# Greasy Ridge, Charged Rim: Redesigning a Minibinder for a Bacterial Heme Oxygenase

The target is a biliverdin-producing heme oxygenase from Bacteroidota, an enzyme that breaks open heme. The chosen site poses a mixed problem. Target residues L15, I22, L110, I114 and I115 offer greasy surface, while lysines K19, K26, K116 and K121 surround it with positive charge. E18 adds a negative charge, and N142, W145 and R149 form a more polar corner. A binder has to bury oily side chains without leaving the charges unanswered.

Target sequence: MFSDDLKRSTATAHLELEKKMIPHLKKISAETHYIRLLEYLHSYYELLDKQLQPWLHIDGRIPDAERIKNDLNQLQPGYPIHRYANVIVPVVDSSEKALGVLYVLEGSTLGGQIIKGMLTKQLGSINAGAFTYYNPYGESTNEKWKEFREHLNQPLTEEQQREVIAGANETFETLKRWISDYGSVEA

The binder is a 91-residue minibinder. Its helix 1 and helix 3 both face the target, as does the loop just before helix 3.

Starting design: SELIKDYKQNSKFWIDMYEDFEKVQKKFLKKFKKLLKNPKATEKDYKKLLKKVVKSSKKIVKKYGLSEDSSLGVIITLDYMLDLADHKLKN

Every structure and every outcome below was computed by a model, not measured in a laboratory.

## D6N/M17E/Q25E/V61M

This design changed three helix 1 positions and one in helix 2. It underperformed the starting design in silico, so the start remained the current lead. M17 had rested against the target's I114; E17 instead hydrogen-bonded to Q113. E25 formed a salt bridge with K26, but W14 lost its contacts with Q113, G117 and T120. Positions 6 and 61 had no steady target contact before or after. One likely factor is that a charged side chain at 17 suits greasy I114 poorly.

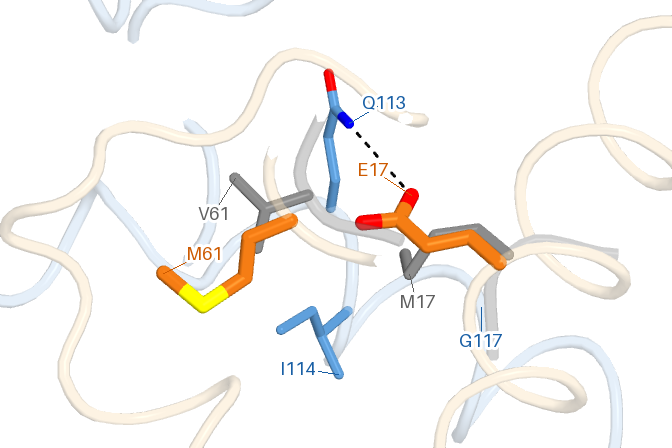
M17E and V61M near target residues Q113, I114 and G117, with the old side chains in gray, the new ones in orange and the target in blue. In every panel, a dashed line is a polar contact in that particular model; a bond that most other predictions lack is treated as absent in the text.

## K8Q/M17A/S67P/L72Q

Here the edits touched helix 1, the loop and helix 3. The result was a large predicted loss, and the lead did not change. In the lead, L72 on helix 3 sat against E18, I22, G111, I114 and I115, while M17 covered I114 and S67 touched L110. The model could not place this variant reliably, so its new contacts are unknown. Polar glutamine is probably a poor match for the greasy surface beneath L72, though the four edits cannot be separated.

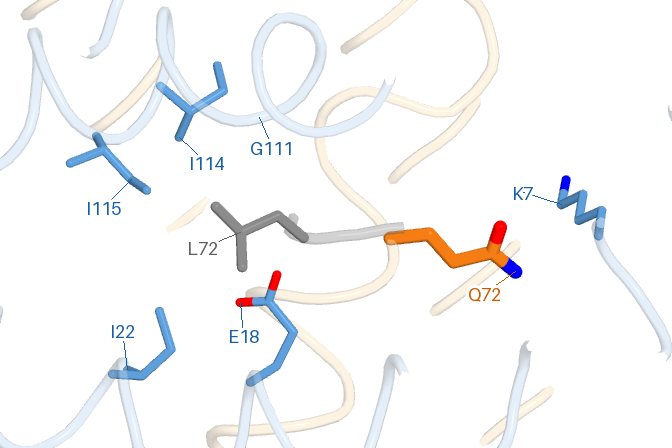
L72Q beside target residues K7, E18, I22, G111, I114 and I115.

## E19S/Q25L

Both edits fell on helix 1. The pair did far worse than the current lead in silico and was dropped. E19 had paired its negative charge with K121; S19 kept only a hydrogen bond to that lysine. Q25 had merely come near K26, and L25 made no steady contact. Contacts elsewhere also thinned, including those from L66 to I114 and S70 to L110. Losing the charge opposite K121 may have contributed.

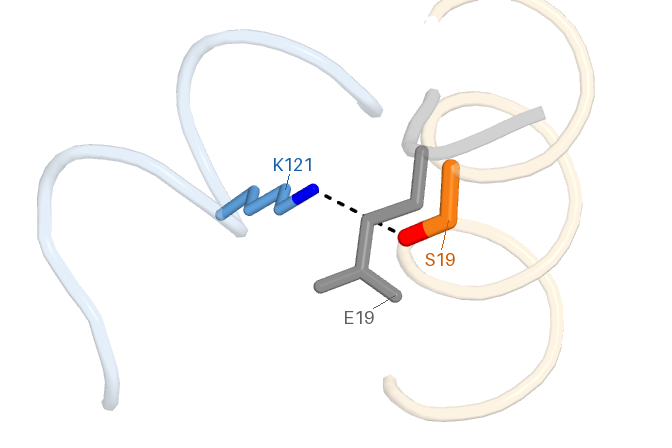
E19S facing target residue K121.

## Y18D/S67L

One edit sat on helix 1 and the other in the loop. Again the predicted loss was large, leaving the starting design in front. Y18 had packed against the target's G117 and M118, and S67 against L110. No dependable placement emerged for the variant, so nothing can be said about what D18 or L67 touched. Replacing a large aromatic ring with a small, charged side chain plausibly cost packing.

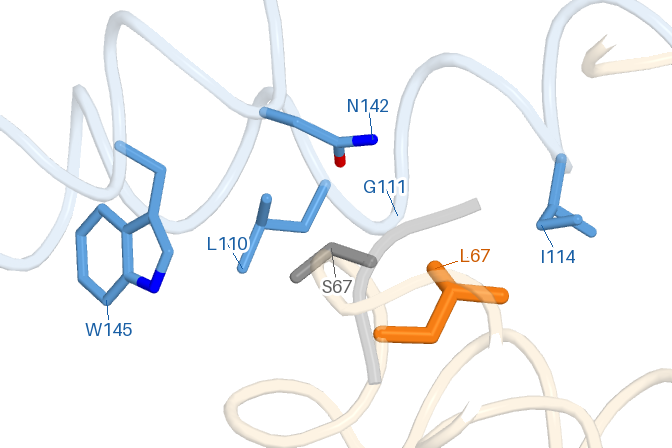
S67L near target residues L110, G111, I114, N142 and W145.

## M17N/L66Y/S71A/Y80H

This design altered helix 1, the loop and two helix 3 positions. It fell far behind the lead in silico and was not kept. M17 and L66 had both covered I114, with L66 also reaching Q113. S71 and Y80 had made only marginal approaches, to H14 and E18 and to K26 respectively. The variant's pose was too uncertain to read. Polar N17 offers less greasy surface to I114, which may be part of the story.

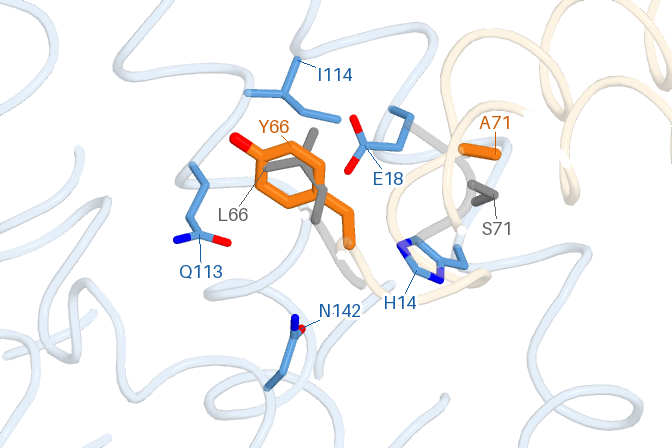
L66Y and S71A around target residues H14, E18, Q113, I114 and N142.

## V74T/H87E

Both edits were on helix 3, at positions with no steady target contact. This design outperformed the lead in silico and replaced it. T74 and E87 still touched nothing on the target. The changes appeared elsewhere: D79 packed against I22, D83 formed a salt bridge with K26, and M17 lost its contact with I114. The contacts don't show how the two edits produced the gain, nor which one mattered.

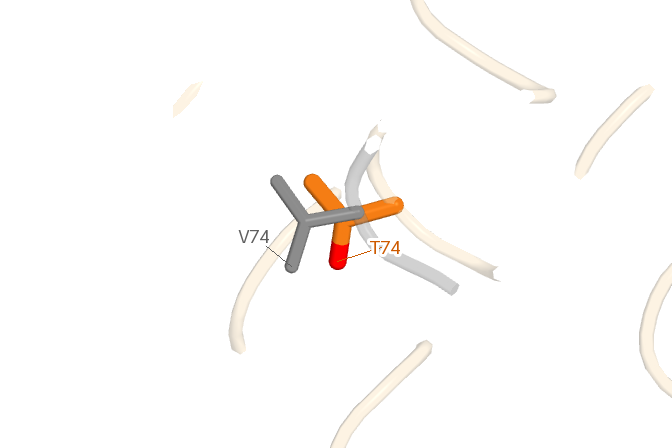
V74T on helix 3, with no target residue close enough to be drawn.

## Y18F/L66V/D69Q/I76L

Built on the new lead, this design changed one helix 1 residue, two loop residues and one in helix 3. A steep predicted loss followed, and the lead held. Y18 now packed on I114, G117, M118 and K121, L66 on Q113, and I76 on I22 and M118. D69 hydrogen-bonded to W145 and formed a salt bridge with R149. The variant had no trustworthy pose. Uncharged Q69 cannot replace that salt bridge, a plausible contribution to the loss.

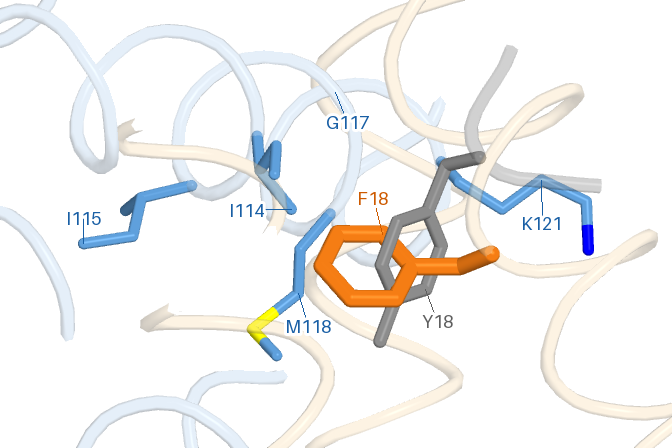
Y18F laid onto the earlier design's pose, near target residues I114, I115, G117, M118 and K121.

## E19A/S67A

These edits trimmed one side chain on helix 1 and another in the loop. The design was predicted to be weaker than the lead, and it was set aside. A19 still packed on K121, and A67 still packed on L110. Backbone hydrogen bonds around the loop were rearranged: residue 67 switched from N142 to Q113, while L66 and E68 took up N142 and G65 let it go. With most contacts surviving, the clearest chemical loss is probably E19's negative charge near K121.

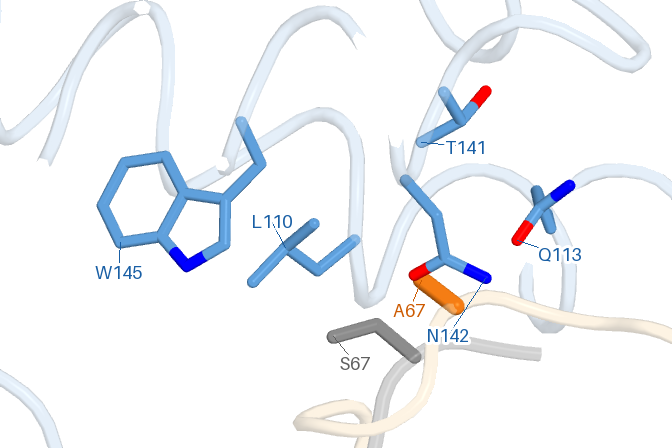
S67A among target residues L110, Q113, T141, N142 and W145.

## V24S/Q25E/I75M/Y80K

Two edits were on helix 1 and two on helix 3. Together they gave a predicted gain, and this design became the current lead. E25 formed a salt bridge with K26, which Q25 had not contacted steadily. M75 kept the contacts with L15 and E18 but exchanged I22 for K19. Position 24 touched nothing either way, and K80 lost Y80's packing on K26. Elsewhere, S71 gained a hydrogen bond to E18 and M17 regained I114, while D83 lost its salt bridge with K26. Opposite charges at E25 and K26 may have helped, but no variant isolates that edit.

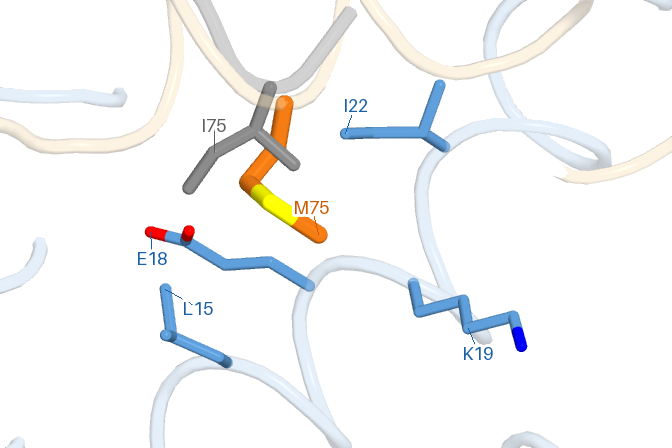
I75M near target residues L15, E18, K19 and I22.

## E22M/L72P

One edit was on helix 1, the other near the start of helix 3. The pair scored far below the new lead in silico and went no further. E22 had both packed on K121 and formed a salt bridge with it; M22 kept only the packing. P72 still met G111 and I114 but lost E18, I22 and I115. The smaller side chain at 72 probably covers less of the greasy patch, although the lost charge at 22 could matter too.

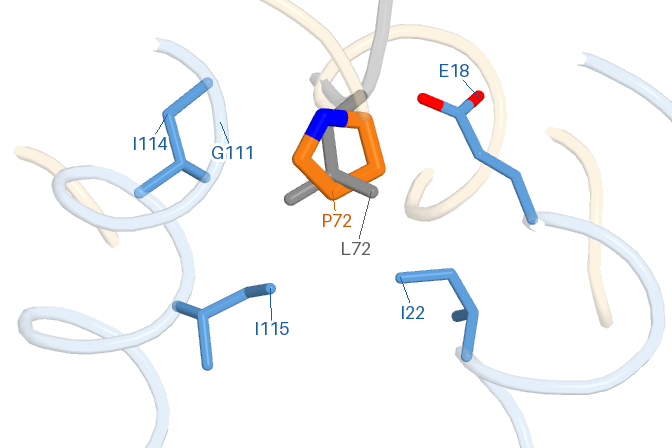
L72P beside target residues E18, I22, G111, I114 and I115.

## E25D/L66I/D69M/L72E

This design spanned helix 1, the loop and helix 3. It was a large step backwards in the predictions, and the lead stayed put. The lead used E25 against K26, L66 against Q113, D69 against W145 and R149, and L72 against the greasy patch around I114. The variant could not be placed with confidence. M69 has no charge to offer R149, a likely weakness, but L72E changed an important contact position at the same time.

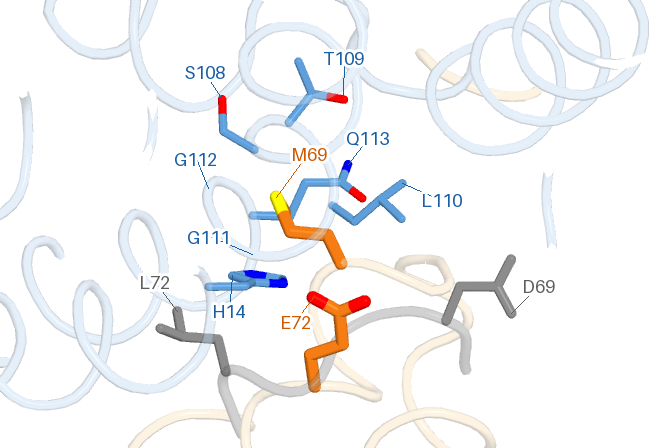
L72E and D69M laid onto the earlier design's pose, near target residues H14, S108, T109, L110, G111, G112 and Q113.

## W14S/S70M

One edit replaced a helix 1 tryptophan, the other a loop serine. The prediction was much poorer than the lead's, so neither edit was carried forward. W14 had packed across Q113, K116, G117 and T120; S14 kept only K116. M70 lost S70's contact with L110. The whole pose shifted, and both I15 and E22 lost their packing on K121. Serine is far smaller than tryptophan, which probably explains the lost coverage at position 14.

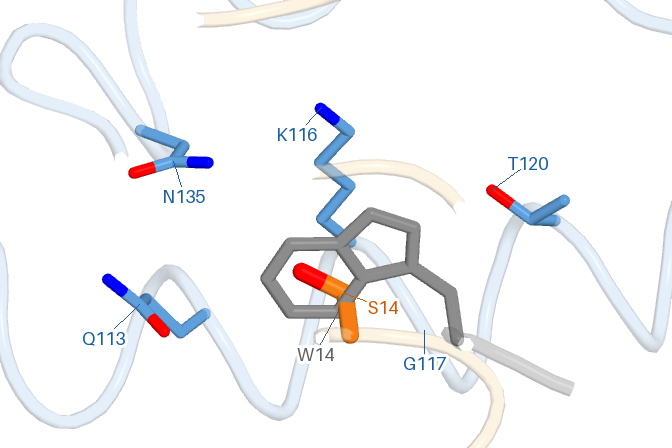
W14S near target residues Q113, K116, G117, T120 and N135.

## I15V/E22Y/S67R/D69Y

Here two helix 1 residues and two loop residues changed together. The design lagged far behind in silico, and the lead was unchanged. I15 had packed on T120 and K121, E22 had paired with K121, S67 had touched L110, and D69 had engaged W145 and R149. No reliable pose was found to show what replaced them. Two edits removed negative charges that faced K121 and R149, a plausible handicap.

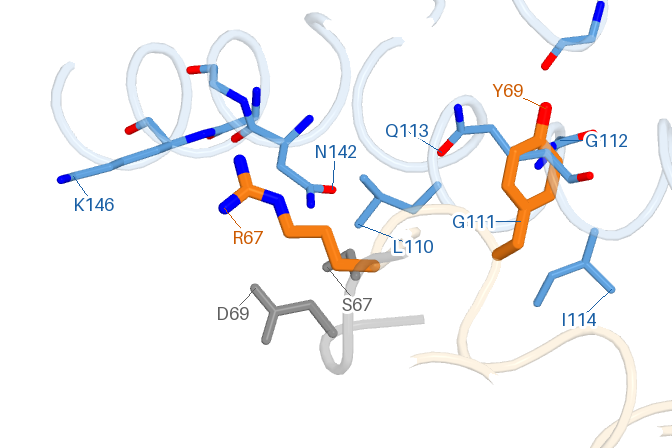
D69Y and S67R laid onto the earlier design's pose, around target residues L110, G111, G112, Q113, I114, Y134, N142, E143, W145 and K146.

## M17F/Y18G/F21H/D79S

Three edits clustered on helix 1, with a fourth on helix 3. The outcome was a large predicted loss, and the lead survived. F17 packed on I114 and added G117, but G18 hardly reached G117 or K121, and H21 lost F21's contact with I114. S79 still hydrogen-bonded to K26, without D79's salt bridge. Glycine has no side chain to replace tyrosine's packing, so Y18G is a reasonable suspect, though not the only one.

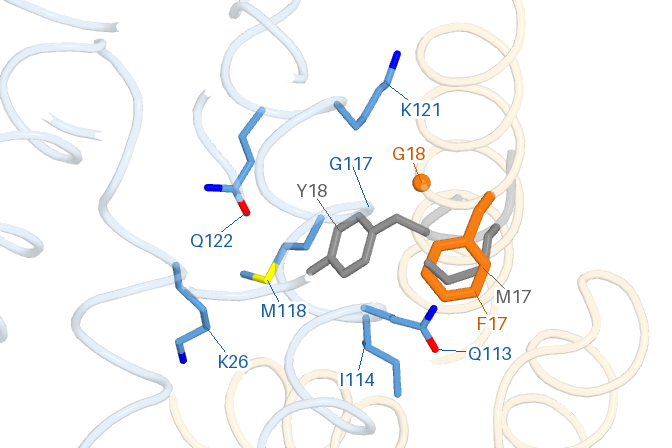
Y18G and M17F near target residues K26, Q113, I114, G117, M118, K121 and Q122.

## E22K/S57A/L66G/I76P

The edits covered all three helices and the loop. This design was also much worse than the lead in silico and was discarded. E22 had formed its salt bridge with K121, L66 had packed on Q113, and I76 had covered I22 and M118. S57 had made no steady contact. The variant's placement was unreliable. K22 would set a positive charge where a negative one had faced a lysine, which likely hurt, alongside the changes at 66 and 76.

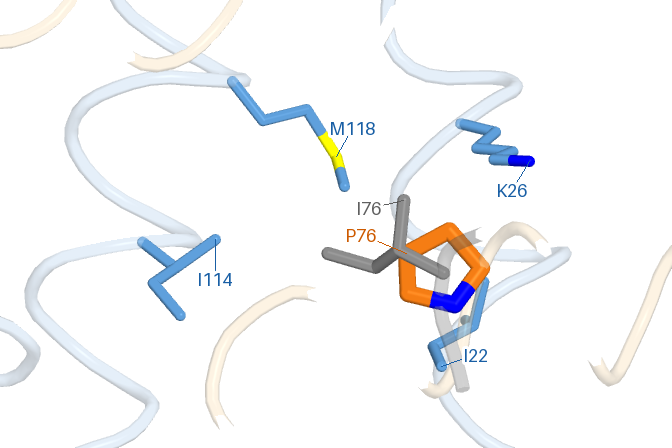
I76P laid onto the earlier design's pose, near target residues I22, K26, I114 and M118.

## E25Q/M75E

One edit was on helix 1 and one on helix 3. Their combination brought a large predicted loss and did not displace the lead. Q25 lost the salt bridge with K26. E75 still packed on E18, but now brought like charge close to it, and the contacts with L15 and K19 disappeared. S71 also lost its hydrogen bond to E18. Repulsion between E75 and E18 is a reasonable inference, compounded by the missing charge at 25.

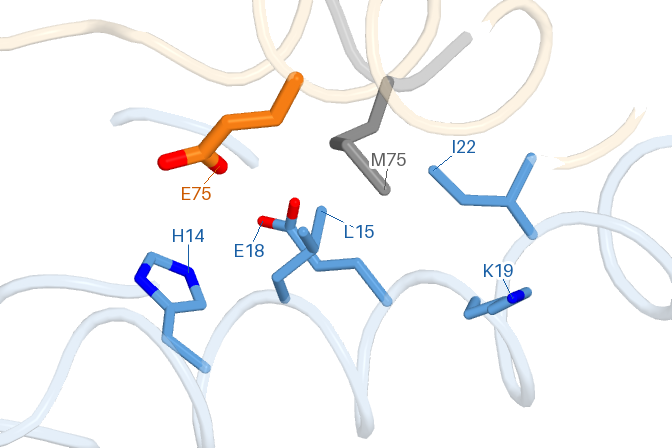
M75E near target residues H14, L15, E18, K19 and I22.

## The design left standing

The overall best is the design that introduced V24S/Q25E/I75M/Y80K on top of V74T/H87E. It is predicted to be far better than the start, with a confidently modelled interface. Whether it truly binds remains unknown.

Final design: SELIKDYKQNSKFWIDMYEDFEKSEKKFLKKFKKLLKNPKATEKDYKKLLKKVVKSSKKIVKKYGLSEDSSLGTMITLDKMLDLADEKLKN

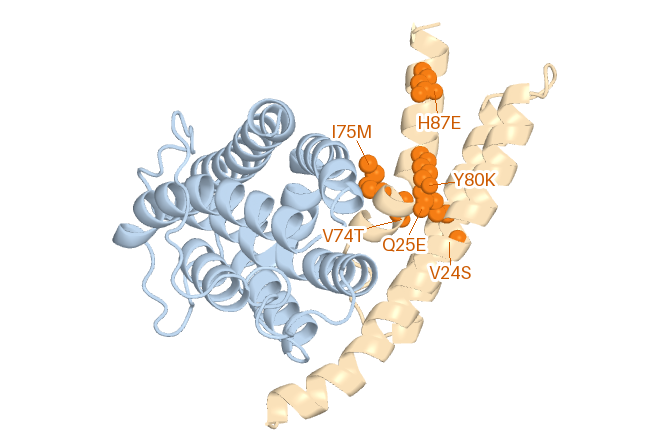
The whole final complex, with the target in pale blue, the binder in pale orange and the side chains that differ from the start as orange spheres.

## What this target wants from a binder

The predictions favor a greasy center. Position 72 looks best served by leucine against I22, I114 and I115: glutamine, proline and glutamate all appeared in much weaker designs. Large aromatics suit positions 14 and 18, where W14 and Y18 cover the surface around G117. Position 75 favors an uncharged, greasy side chain near L15 and E18, and glutamate there is best avoided.

Around that center, the predictions favor negative charge facing the target's lysines: E19 and E22 toward K121, E25 and D79 toward K26. D69 plays a similar role toward R149 while also contacting W145. Removing these charges always coincided with a predicted loss. Adding E25 was not sufficient by itself, however, since it appeared in both a weaker design and a stronger one.

These lessons carry real doubt, because every design combined several edits and none was tested alone. Position 17 shows why: its contact with I114 vanished in one improved design, and a larger phenylalanine that kept it still came within a losing combination. The gain from V74T/H87E, away from the interface, is a reminder that contacts alone don't explain every prediction.